Interviewer: This site on a GspH/FimT family protein from Ramlibacter sp. mixes exposed hydrophobic side chains with arginines and polar loops. How does a minibinder cover the greasy parts while satisfying the charges beside them?

The target: MKATSFANMFVAQLQLARSEAIKRNHRVVACRSAGGVNCASAGGWEQGWIVFDDANNNGLRDDGELLLQRVDPLPAGWRISGNQNVSRYISFEPSGETRLASGAFQAGTITVCREQSTASEARQIIINAVGRPRIQKSTVASCA

The starting binder: QKKLTDEEFNKEMEKYMKLFEKYLDTDEKLEKKVADKMLEIEKQVTGEDVDKKEFWTALKARGEEKKRKKKAQ

Designer: We can judge each mutant against the baseline, the best design so far. All structures and binding effects here are computed, not measured, and may be mistaken. The binder has 73 residues; R18 and everything numbered above 73 belong to the target.

Interviewer: Binder F9 rests on target F105 and A107, E54 pairs with R132, and R62 with E97. Is the F9Q, E54S, R62K mutant predicted to bind more strongly?

Designer: No, it appears to bind far more weakly, and no reliable pose emerges. Losing an aromatic ring and an acid may both hurt, but their effects cannot be separated.

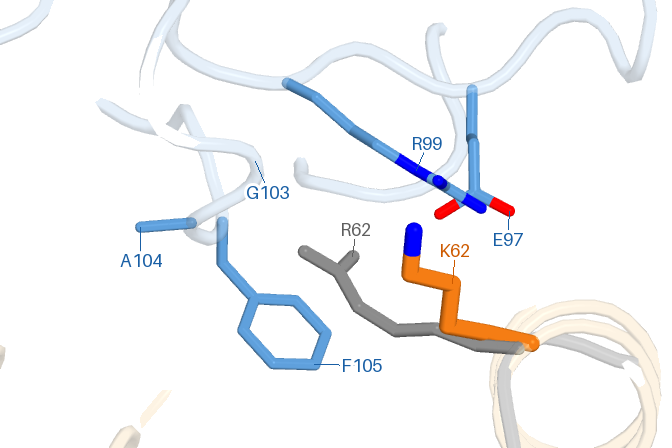
R62K is overlaid on the baseline pose near target E97, R99 and F105, with the old side chain gray, the new one orange and target residues blue. In every panel, a dashed line is a polar contact in that particular model; only those that persist from model to model count as bonds in the text.

Interviewer: D6 hydrogen-bonds to the target's N83–N85 loop, V50 touches N128 and V130, and E54 meets V130 and R132. Do D6F, V50Q and E54D cost any binding?

Designer: Yes, predicted binding falls, and the placement is uncertain. Phenylalanine cannot make aspartate's side-chain hydrogen bonds, which is one possible cause.

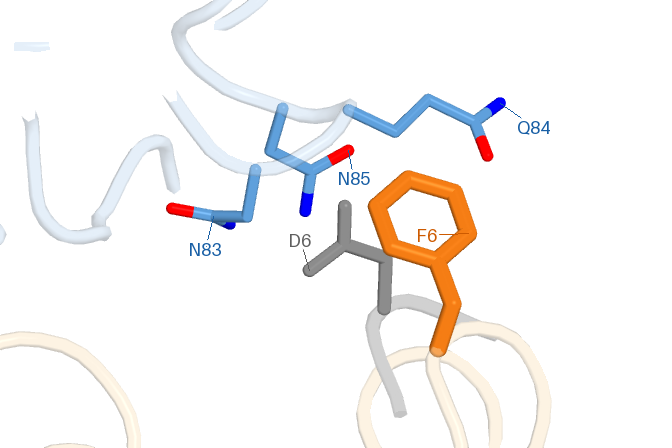
D6F is overlaid on the baseline pose beside target N83, Q84 and N85.

Interviewer: G63, in helix 3, has no lasting target contact. Claim: the G63A mutant and the baseline bind about equally. True or false?

Designer: True, as modelled. Alanine makes no steady contact either, which probably explains it. The baseline keeps glycine.

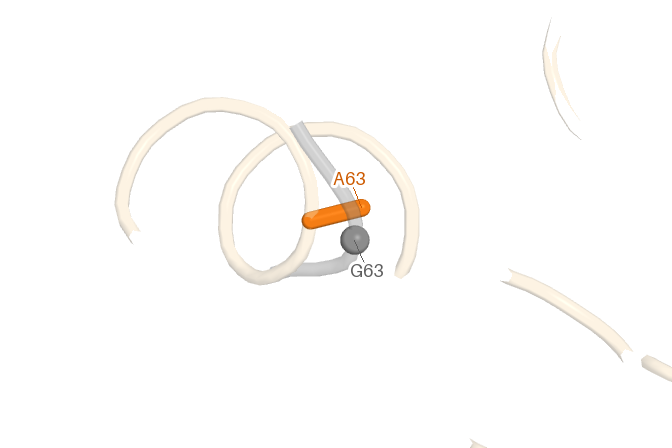
G63A is shown with no target residue near enough to draw.

Interviewer: D6, in helix 1, bonds to target N83 and the backbone of Q84 and N85. Is D6H alone favourable?

Designer: No, it is predicted to be unfavourable, with no dependable pose. A carboxylate may suit that loop's hydrogen-bond donors better than a bulky, mostly neutral ring.

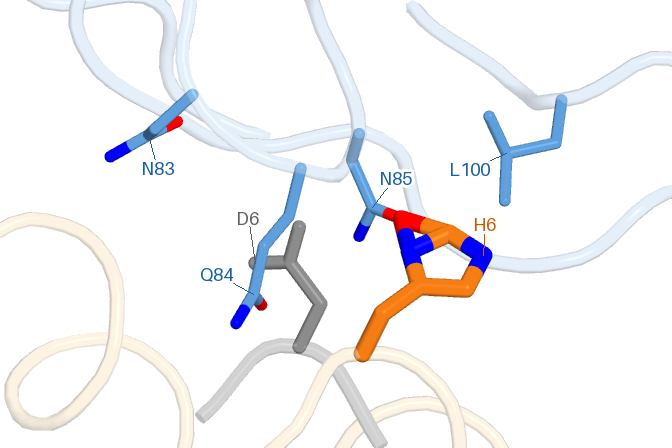
D6H is shown with target N83, Q84, N85 and L100.

Interviewer: E48, E54 and R62 form salt bridges with target R134, R132 and E97, respectively. Should E48Q, E54Q and R62A strengthen binding?

Designer: No, computed binding is weaker and the pose unresolved. Neutralizing these pairs plausibly hurts, though no single substitution can be blamed.

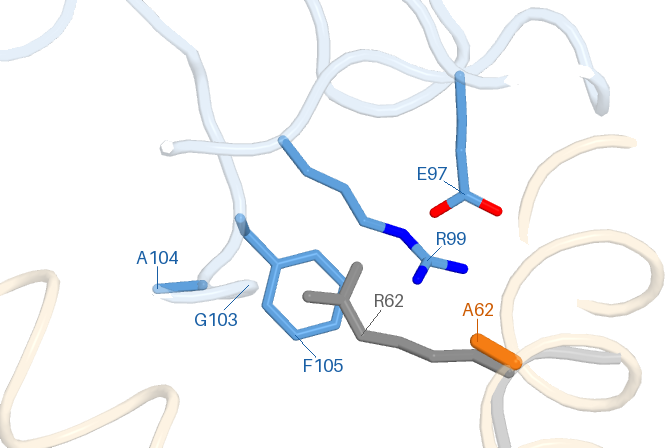
R62A is overlaid on the baseline pose near target E97, R99 and F105.

Interviewer: Loop residue E48 contacts target I126 and R134, while A58 in helix 3 only grazes E97 and V130. Do E48D and A58I cost anything?

Designer: No, predicted binding gains greatly, and this becomes the baseline. D48 keeps the R134 salt bridge and hydrogen-bonds to N128, while I58 settles against E97 and V130. The backbone of binder T46 also bonds to R134, and F55 meets F105. The shorter acid may fit better and isoleucine may fill a gap, but neither is tested alone.

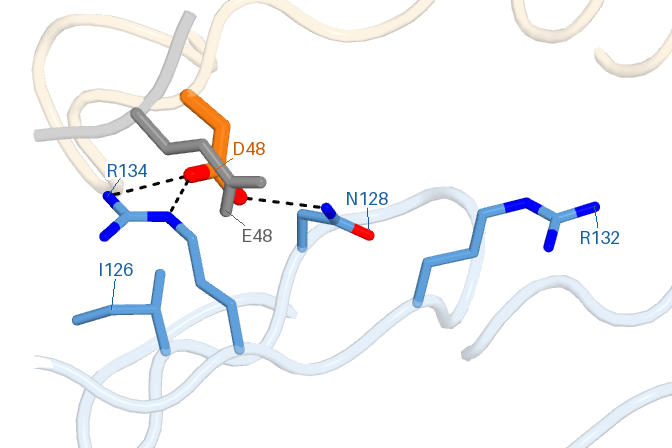
E48D is shown among target I126, N128, R132 and R134.

Interviewer: E65, in helix 3, forms a salt bridge with target R99. True or false: E65Q leaves binding about equal?

Designer: False; it is predicted to bind worse. Glutamine still hydrogen-bonds to R99, so the charge itself seems to matter.

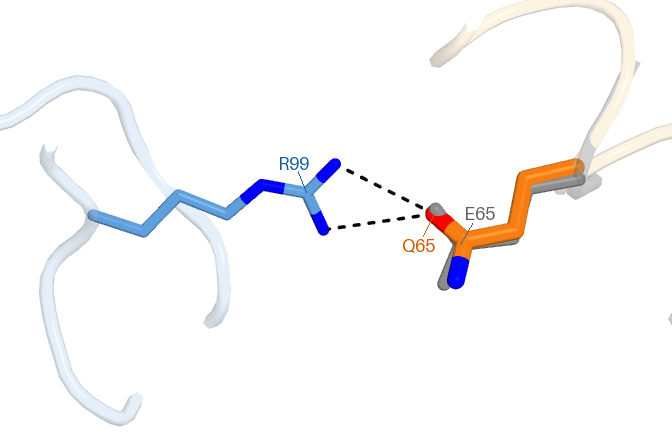
E65Q is shown beside target R99.

Interviewer: D6 holds the target's N83–N85 loop, and D48 engages N128 and R134. Is D6E with D48Q a favourable change?

Designer: No, the prediction is unfavourable. E6 still bonds to the loop, but Q48 only leans on I126 and R134, without the salt bridge or N128 bond. The T46–R134 and F55–F105 contacts also go. Position 48 is the likelier cause, though that is an inference.

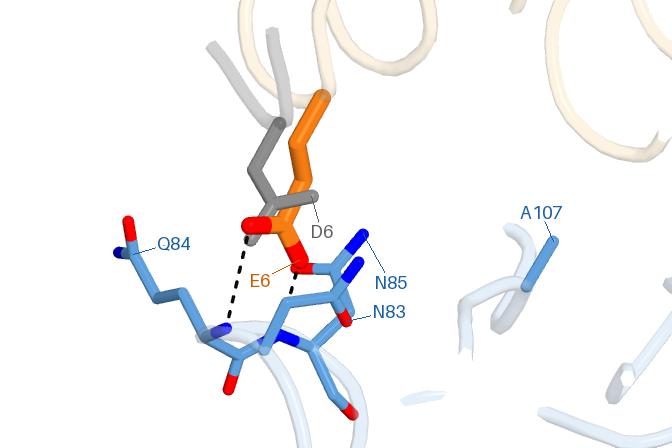
D6E is shown with target N83, Q84, N85 and A107.

Interviewer: In this baseline, E54 on helix 3 bridges target R18 and R132 and lies against V130. Is E54D expected to bind more strongly?

Designer: No, it appears weaker. Aspartate keeps only the R132 salt bridge. With the same charge but one less methylene, it probably lacks the reach for both arginines.

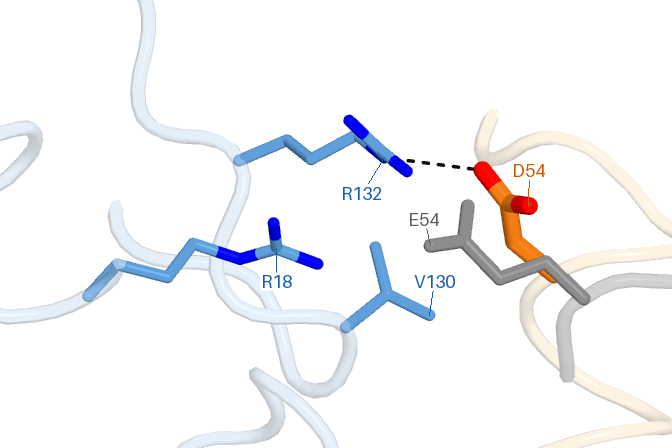
E54D is shown with target R18, V130 and R132.

Interviewer: D6 bonds to the polar loop, E54 to those arginines, and L59 touches target F105. Do D6N, E54H and L59F cost binding?

Designer: Yes, the predicted loss is large, with no trustworthy pose. Removing two acids could explain it, as could crowding from the new ring.

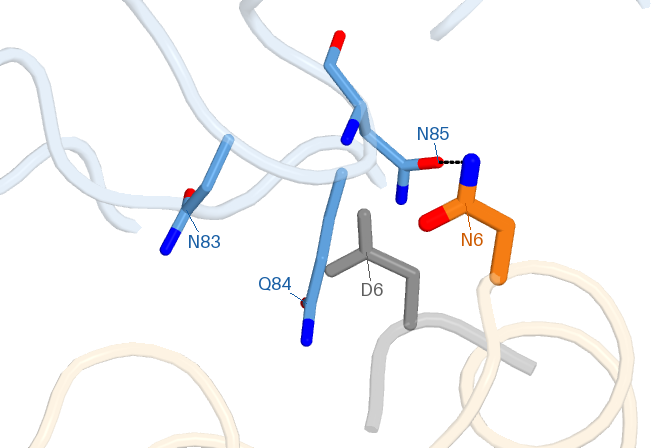
D6N is shown beside target N83, Q84 and N85.

Interviewer: V45, in helix 2, scarcely reaches target A107 and G108. Claim: V45F binds about as well as the baseline. True or false?

Designer: False; it is predicted to bind better and is carried forward. F45 packs against A107 and G108. Such small residues probably leave room that a ring can fill and valine cannot, outweighing a few contacts lost by binder F9 and T46.

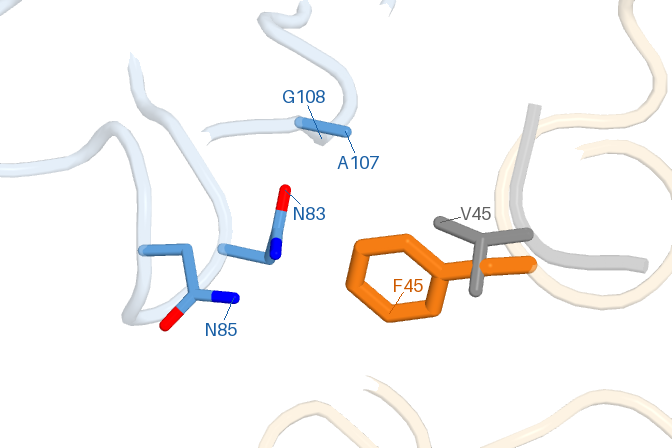
V45F is shown with target N83, N85, A107 and G108.

Interviewer: M17, in helix 1, rests on target F105, and D48 contacts I126, N128 and R134. Is M17E with D48M favourable?

Designer: It is neutral in the prediction, so the baseline stays. E17 hardly reaches F105, while M48 lies along I126, N128 and R134. Packing may replace the salt bridge, or the substitutions may offset each other.

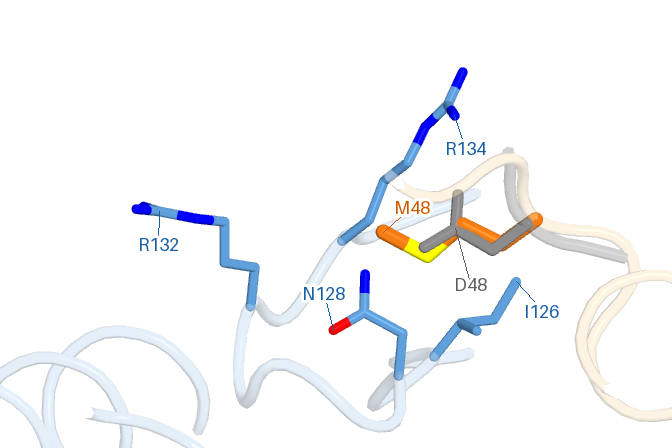
D48M is shown among target I126, N128, R132 and R134.

Interviewer: E54 pairs with target R18 and R132. Is E54Y predicted to bind more strongly?

Designer: No, far more weakly. Tyrosine retains packing on V130 and R132 and hydrogen-bonds to R18 and the S95 backbone, but both salt bridges vanish. Binder D6 also trades loop bonds for bonds to T109. Neutral contacts seem a poor replacement for charge here.

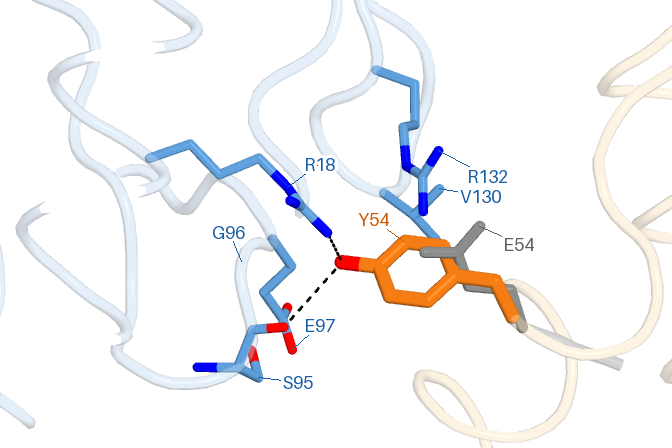
E54Y is shown with target R18, S95, V130 and R132.

Interviewer: I58 touches target E97 and V130, and L59 touches F105. R62 pairs with E97, bonds to the G103 backbone and lies against R99 and F105. Is there a cost to I58V, L59I and R62L?

Designer: Yes, a large computed one, and the binder shifts. All three keep their packing partners, but L62 lacks the salt bridge and backbone bond. That suggests arginine's polar tip helps position helix 3, although the other substitutions may contribute.

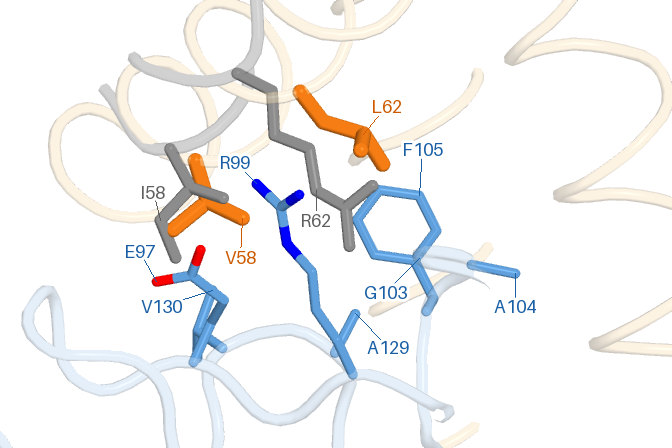
R62L and I58V are shown with target E97, R99, G103, F105 and V130.

Interviewer: D6 grips the polar loop; in helix 2, K33 has no stable target contact and E42 touches N128. True or false: D6E, K33E and E42N together leave binding about equal?

Designer: False; modelled binding improves, and all three join the baseline. E6 keeps the loop's backbone bonds and swaps a hydrogen bond with N83 for one with N85. N42 bonds to the A129 backbone, while E33 finds no steady partner. The new bonds may help, but no substitution is isolated.

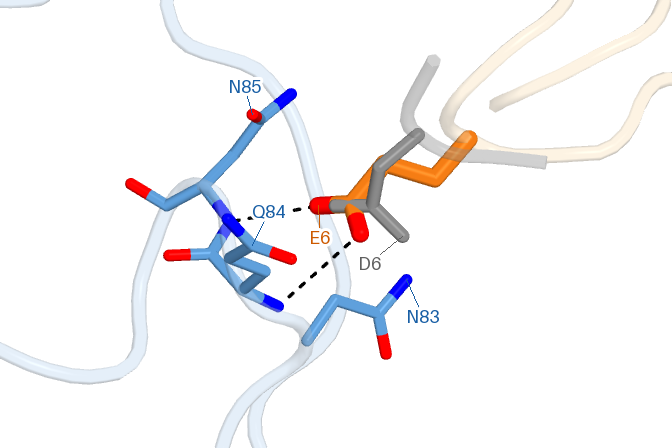
D6E is shown beside target N83, Q84 and N85.

Interviewer: R62 engages target E97, G103 and F105 but sits near the like-charged R99, which pairs with E65. Is R62E with E65Q favourable?

Designer: No, it is predicted to be strongly unfavourable. E62 pairs with R99 but gives up arginine's other contacts, and Q65 has no lasting partner. Relieving the repulsion apparently cannot repay those losses.

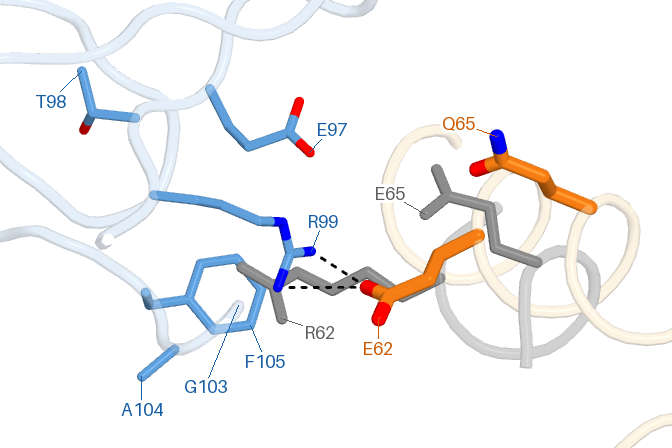
R62E and E65Q are shown with target E97, R99, G103 and F105.

Interviewer: Which design comes out best?

Designer: The one carrying D6E, K33E, E42N, V45F, E48D and A58I. It has a confidently modelled interface and is predicted to bind far better than the start.

Its sequence: QKKLTEEEFNKEMEKYMKLFEKYLDTDEKLEKEVADKMLEINKQFTGDDVDKKEFWTILKARGEEKKRKKKAQ

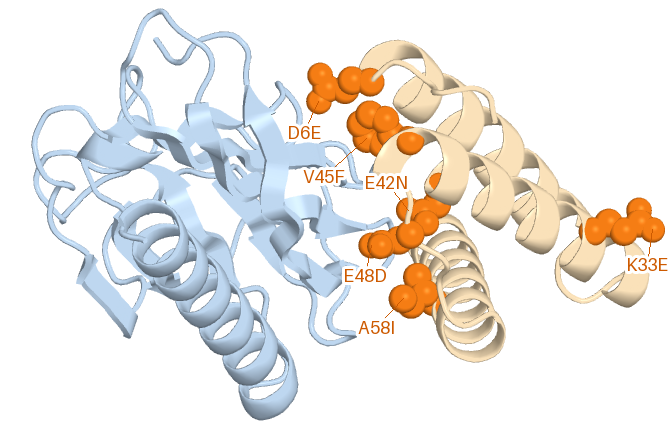
The final complex shows the target in pale blue and the binder in pale orange, with substituted side chains as orange spheres.

Interviewer: What does this target want from a binder?

Designer: The predictions favour hydrophobic packing edged by well-placed charges. Single substitutions give the clearest evidence: phenylalanine at 45 over target A107 and G108, glutamate at 54 reaching R18 and R132, and an acid at 65 facing R99.

Less directly, they favour an acid at 6 for the N83–N85 loop, asparagine at 42 for the A129 backbone, isoleucine at 58 against V130, and arginine at 62 for E97 and G103. Aspartate suits 48, beside N128 and R134, though methionine may serve. Binder F9, M13, M17, M38 and F55 surround target F105.

They argue against shortening or neutralizing E54, neutralizing E65, or putting a ring at 6. Every mutant replacing R62 is also predicted to bind worse, though each carries other substitutions.